# Mutating a minibinder against a Pseudomonas TUDOR domain protein

The target is the hypervirulence associated protein TUDOR domain-containing protein from Pseudomonas.

Target sequence: MSTKYKVGDTVRWNSEAGVIHGTVTKVHLHDVEFMGRQRHCSKDEPQYEVKSAKTGHLAMHREDALHKE

Starting binder sequence: GLEEAEARGREFRRLVMRNLDEVAPLVRERARRKGLSESAIDEASVRRAIDEGLQAYLENSVSSDVPDNIRLRILDAVGYAVAALIRANQ

All structures and changes in binding described here are predictions, not measurements.

## Round 1: E6L, Y80M

In the starting binder, our first incumbent, E6 in helix 1 rests against target G18, and Y80 in helix 3 against target M35. With both mutated, predicted recognition of the target is poorer. L6 adds target A17 and M80 still meets M35, so the contacts do not explain the loss. A losing variant is discarded, and the incumbent stays.

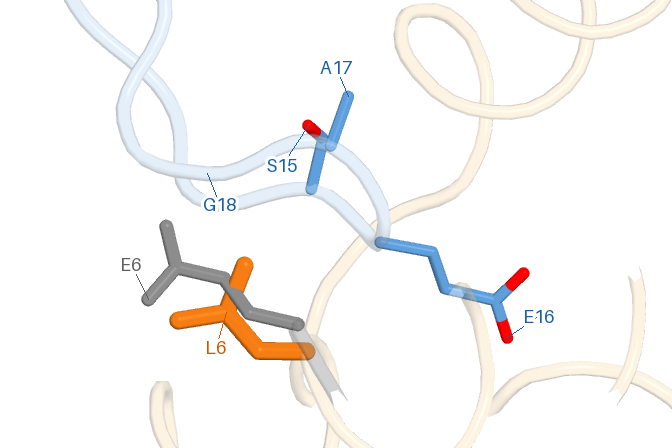
E6L beside target S15, E16, A17 and G18, with the old side chain gray, the new one orange and target residues blue. These views use one predicted model apiece and draw its polar contacts as dashes; a bond that most other predictions lack is treated as absent in the text.

## Round 2: R30K, L75E, A77F

Binder R30 in helix 1 and L75 and A77 in helix 3 have no lasting contact with the target. The computed verdict on changing them: stabilizing for binding. E75 forms a salt bridge with target R37, K30 grazes target G36, and F77 finds no partner. Binder K34 also pairs with target E33. Better charge matching may explain the gain, and all three mutations carry forward.

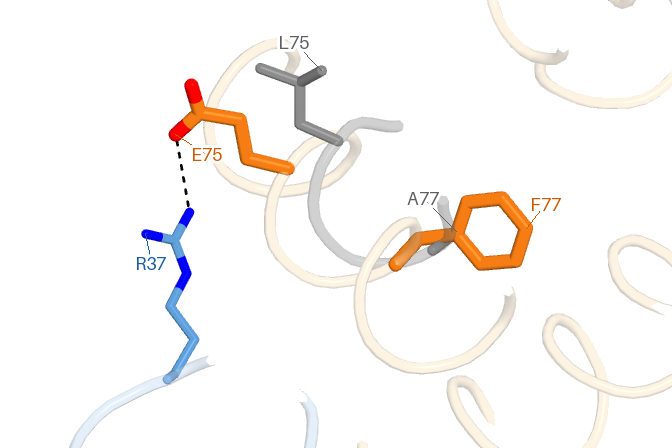
L75E and A77F with target R37.

## Round 3: L58S, E59V, S61R

In helix 2, binder L58 hydrogen-bonds through its backbone to target S15, E16 and A17, while E59 bonds to target W13 and T55. S61, in the following loop, bonds to the backbone of target E16. This variant's binding is assessed as far weaker than the incumbent's in the prediction. It cannot be placed reliably on the target, so disruption of this hydrogen-bonded stretch is only an inference.

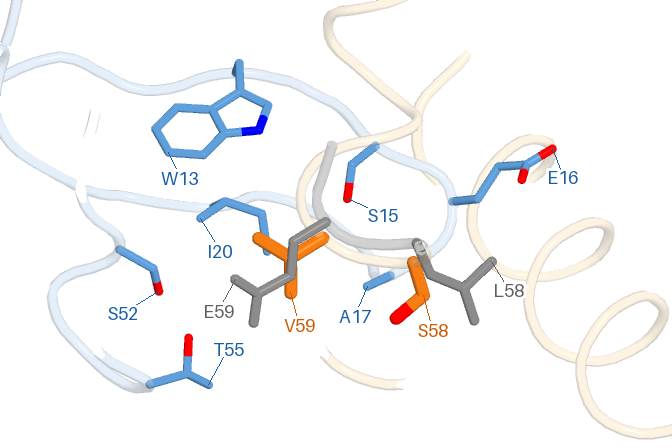
E59V and L58S laid onto the incumbent's pose, near target W13, S15, E16, A17 and T55.

## Round 4: E6Q, N60A

Binder E6 lies against target G18, while N60, ending helix 2, touches target A59 and hydrogen-bonds to the backbone of target M60. The modelled interaction benefits. Q6 and A60 keep the packing, although the hydrogen bond goes. A small, helix-favoring alanine may fit better, or removing a negative charge may help near target E16. Both mutations join the incumbent.

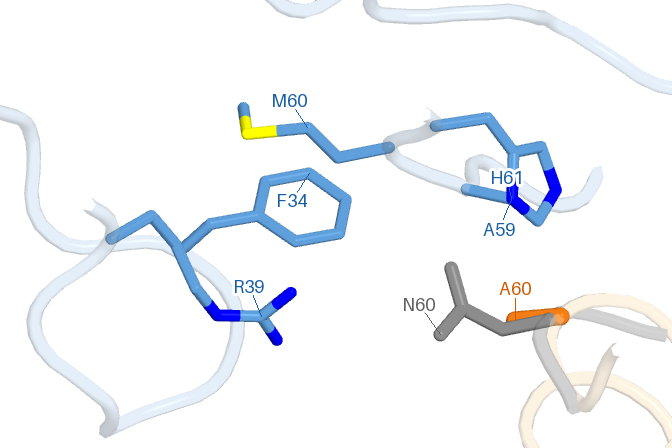
N60A among target F34, R39, A59, M60 and H61.

## Round 5: R8F, E59T, G79K

Binder R8 in helix 1 pairs with target E16, E59 now hydrogen-bonds to target S52 as well as T55, and G79 in helix 3 skims target M35. Predicted engagement wanes sharply. F8 cannot form the salt bridge, the shorter T59 loses both of those bonds, and K79 brings positive charge near target R37. Each could contribute.

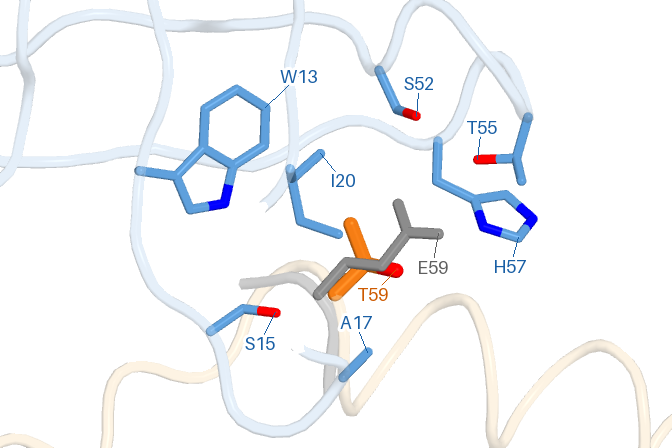
E59T with target W13, I20, S52, T55 and H57.

## Round 6: E52N, E59M, R87M

Binder E52 in helix 2 and R87 in helix 3 only brush target H57, whereas E59 bonds to target S52 and T55. Set against the incumbent, the variant is predicted to be a much weaker binder. No dependable arrangement emerges, but methionine's inability to replace glutamate's hydrogen bonds is a plausible cause.

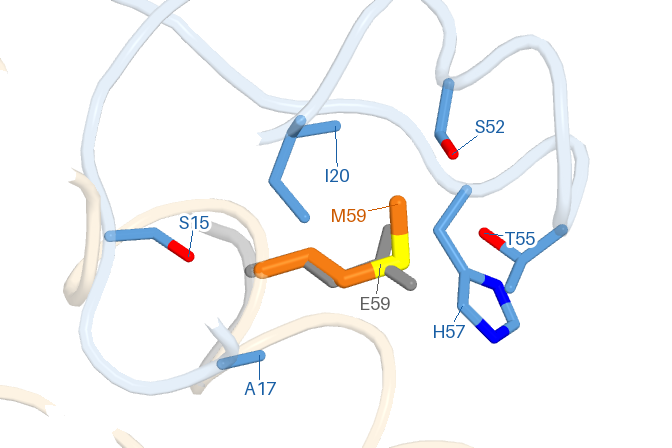
E59M laid onto the incumbent's pose, near target I20, S52, T55 and H57.

## Round 7: G9R, L58S, A60H

Binder G9 in helix 1 grazes target E16, L58 leans on it, and A60 meets target A59. Computed recognition is far poorer in this variant. S58 keeps its backbone bonds but loses its packing, H60 leaves target A59, and R9 presses against target E16 and A17. Binder L2 and Q6 lose contacts, suggesting that the added bulk shifts the binder.

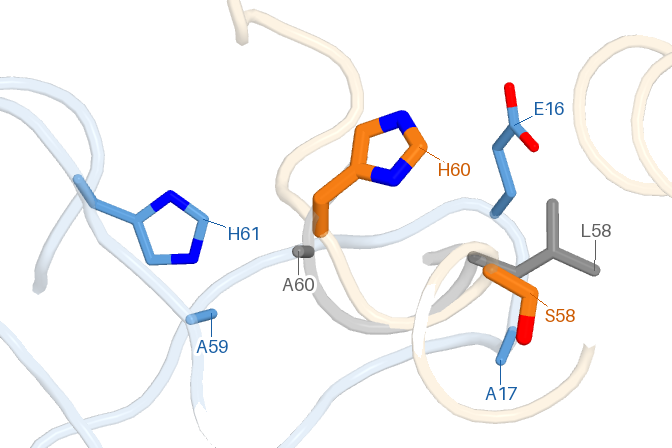
L58S and A60H with target E16, A17, A59 and H61.

## Round 8: L2S, E59Y, E75D

Binder L2 in helix 1 covers target N14, G18 and V19, E59 bonds to target S52 and T55, and E75 now only brushes target R37. The predicted verdict: strongly destabilizing for binding. S2 loses contact, Y59 touches S52 and T55 without bonding to them, and binder R8 loses its salt bridge. Aromatic packing apparently cannot repay these losses.

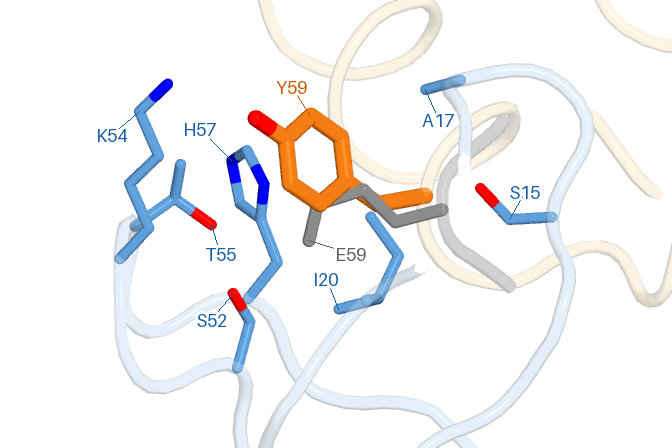
E59Y among target A17, I20, S52 and T55.

## Round 9: L2E, R73Y, G79N

Binder L2 covers target N14, G18 and V19, R73 in helix 3 pairs with target E16, and G79 skims target M35. Here modelled binding is far weaker than the incumbent's. E2 retains only N14, Y73 loses contact, and binder K34 and D65 lose salt bridges to target E33 and R62. These losses probably outweigh a new hydrogen bond from N79 to the M35 backbone.

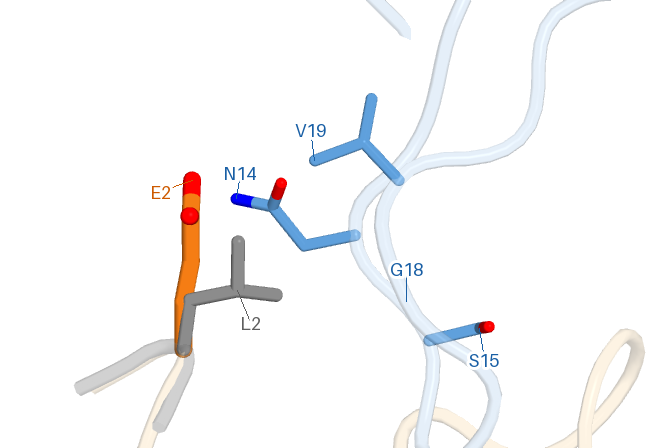
L2E beside target N14, S15, G18 and V19.

## Round 10: A60S, L72Y

Binder A60 sits against target A59, and L72 in helix 3 just reaches target R37. The predicted interaction suffers. S60 keeps its contact and Y72 gains packing and a backbone hydrogen bond with R37, while binder L2 slips off target V19. The contacts give no clear explanation, though position 60 may prefer a nonpolar side chain.

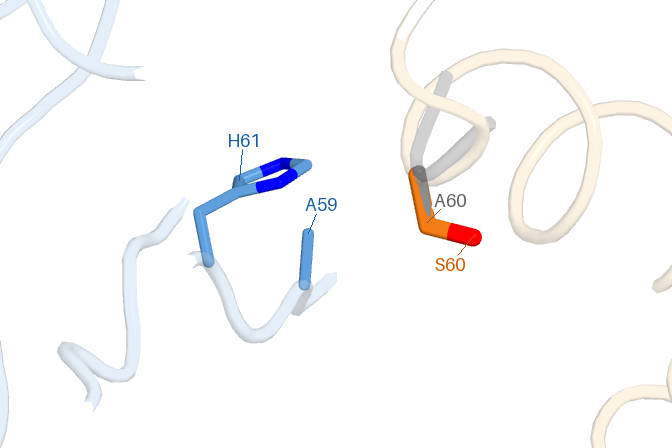
A60S with target A59 and H61.

## Round 11: E52S, S64T, R73L

Binder E52 and loop residue S64 lightly touch target H57 and R62, respectively, and R73 pairs with target E16. Computed engagement falls steeply. S52 changes little, but T64 and L73 lose contact, and binder D65 parts from R62. The missing salt bridges are the likeliest cause, since leucine offers E16 no countercharge.

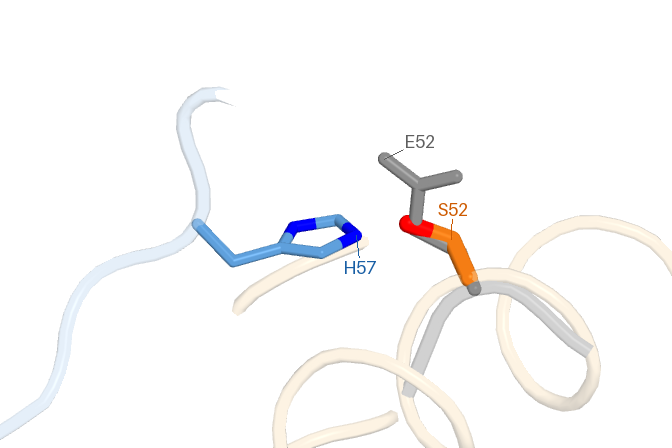
E52S beside target H57.

## Round 12: E52N, S61K

Binder E52 grazes target H57, while S61 nestles against target E16, bonded backbone to backbone. Against the incumbent, this is a far weaker predicted binder. Both positions keep their contacts, but binder S63 newly bonds to target N14, and binder D65 and R73 lose their salt bridges. The long lysine may rearrange the loop at its neighbors' expense.

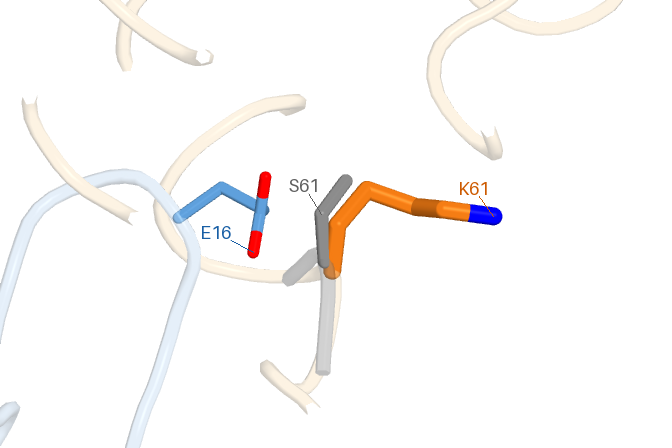
S61K beside target E16.

## Round 13: A5H, L58D

Binder A5 in helix 1 and L58 both rest on target E16. With the two replaced, modelled recognition is much poorer. D58 preserves the backbone bonds but puts a negative charge beside E16, probably repelling it. H5 makes only glancing contact, and binder L2 loses target N14 and V19, perhaps because histidine displaces the helix.

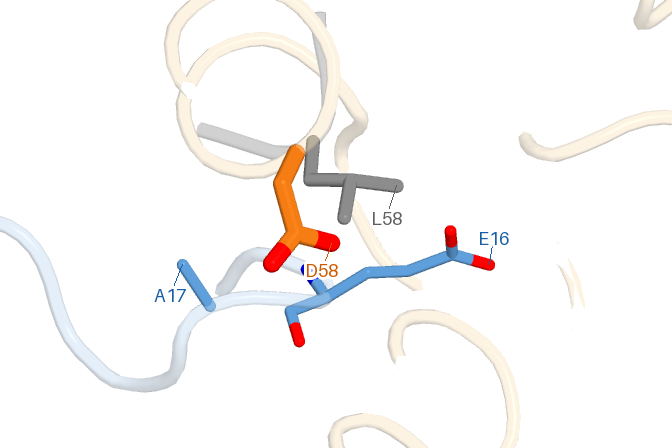
L58D with target E16 and A17.

## Round 14: S61H, D76L

Binder S61 fits against target E16, and D76 in helix 3 forms a salt bridge with target R37. The computed verdict: heavily destabilizing for binding. H61 keeps the backbone bond but loses the packing, and L76 touches R37 without balancing its charge. Either a crowded loop or the lost charge pair could be responsible.

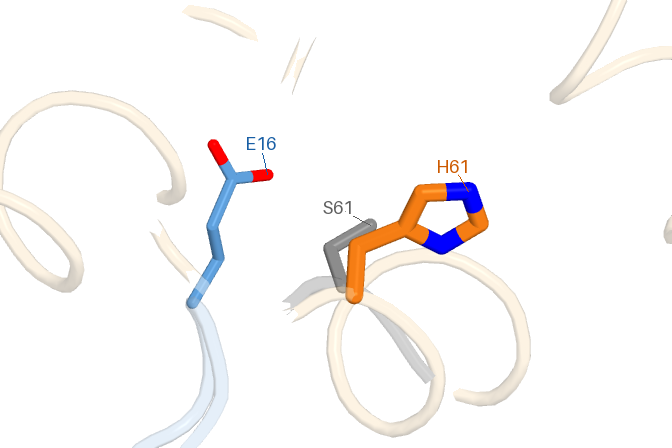
S61H beside target E16.

## Round 15: E59H, E75Q

Binder E59 hydrogen-bonds to target S52 and T55, and E75 is at the fringe of target R37. This variant's expected binding is far weaker than the incumbent's. H59 stays against target I20 and T55 but loses both bonds, Q75 loses contact, and binder R8 separates from target E16. Since E75 was marginal, the missing carboxylate at 59 is the stronger suspect.

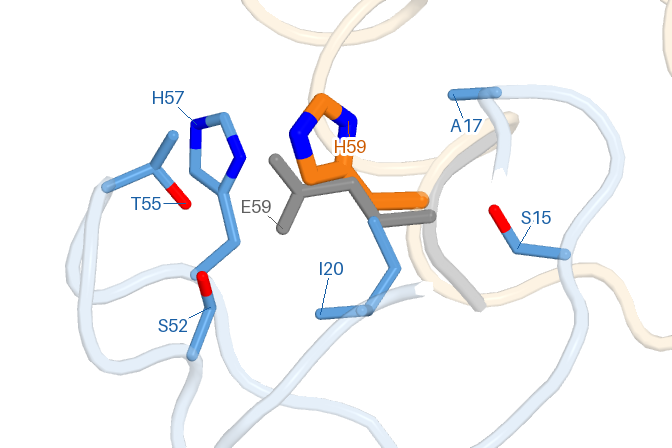
E59H among target A17, I20, S52 and T55.

## Round 16: A60N, F77A

Both mutations restore starting residues: binder A60 touches target A59, and F77 has no regular target partner. The modelled interaction suffers. N60 regains its bond to the backbone of target M60, A77 stays out of contact, and binder K34 loses target E33. This fits a preference for alanine at 60, although F77 might also support the binder's fold.

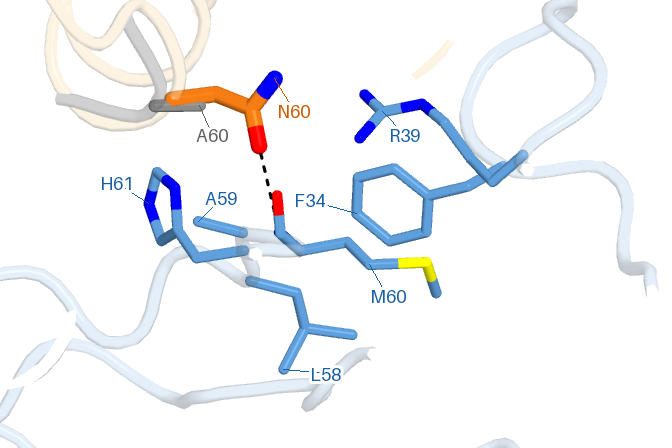
A60N among target F34, R39, A59, M60 and H61.

## Round 17: E52D, R73Y, G79N

Binder E52 and G79 lightly touch target H57 and M35, respectively, while R73 pairs with target E16. Predicted engagement drops greatly. D52 hydrogen-bonds to H57 and N79 to the M35 backbone, but Y73 leaves E16 and binder K34 loses its salt bridge. As in round 9, added hydrogen bonds seem a poor exchange for charge pairs.

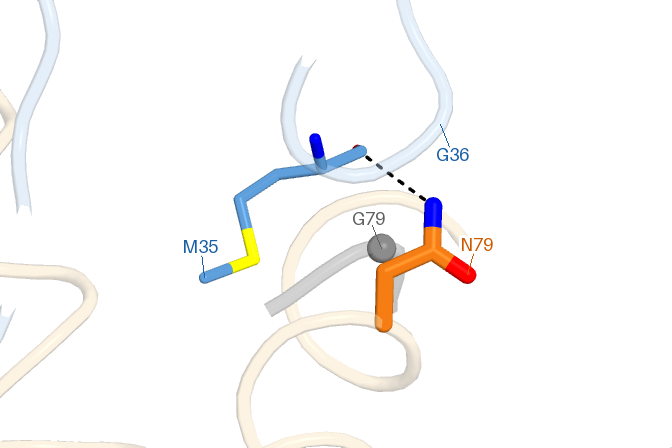
G79N with target M35 and G36.

## Round 18: L2A, Y80M

Binder L2 spans target N14, G18 and V19, and Y80 lies on target M35. Compared with the incumbent, the variant is computed to be a much weaker binder. A2 reaches only N14, and while M80 keeps M35, binder A5, K34 and A83 lose contacts. Alanine is probably too short here, though Y80M, also present in round 1, may share the blame.

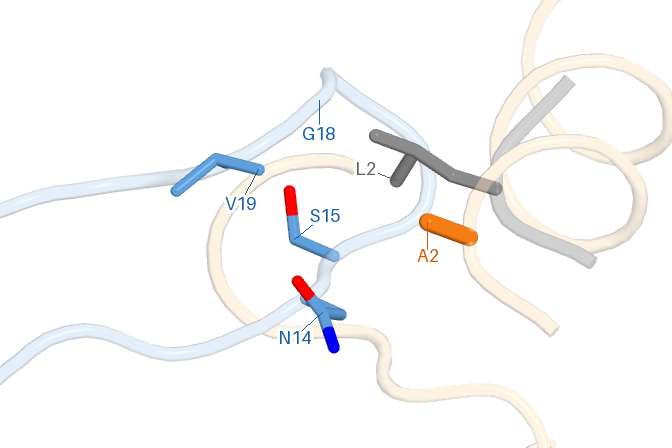
L2A beside target N14, S15, G18 and V19.

## Round 19: K34L, E52Q

Binder K34 in helix 1 pairs with target E33, and E52 brushes target H57. Predicted recognition is poorer than in the incumbent. L34 loses contact while Q52 still grazes H57, which points to the lost salt bridge.

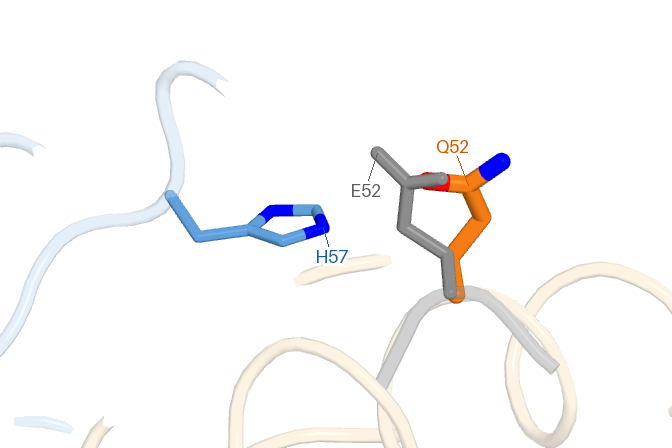
E52Q beside target H57.

## What the predictions favor

The best design is the round 4 incumbent, carrying E6Q, R30K, N60A, L75E and A77F. It is predicted to bind far better than the start, with a confidently modelled interface.

Final binder sequence: GLEEAQARGREFRRLVMRNLDEVAPLVREKARRKGLSESAIDEASVRRAIDEGLQAYLEASVSSDVPDNIRLRIEDFVGYAVAALIRANQ

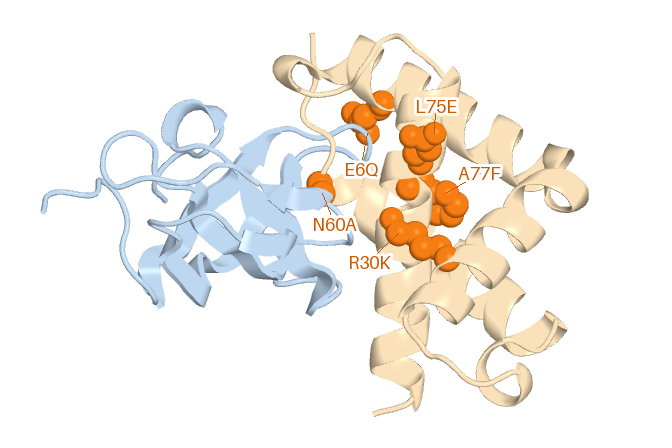
The final complex, with the target pale blue, the binder pale orange and side chains that differ from the start as orange spheres.

No mutation is tested alone, so individual preferences are inferences. The predictions favor surrounding target E16 with positive charge from binder R8 and R73, backbone hydrogen bonds from L58 and S61, and small side chains at 5 and 61. Nearby, they favor binder E59 bonding to the hydroxyls of target S52 and T55, alanine at 60, and leucine at 2 covering target N14, G18 and V19. Farther out, they favor binder K34, D65 and D76 pairing with target E33, R62 and R37, respectively, and binder Y80 and A83 against target M35.

They disfavor replacing binder E59 or R73, shortening L2, enlarging positions 60 or 61, and placing like charges beside target E16 or R37. New peripheral contacts do not appear to compensate for losing these central interactions.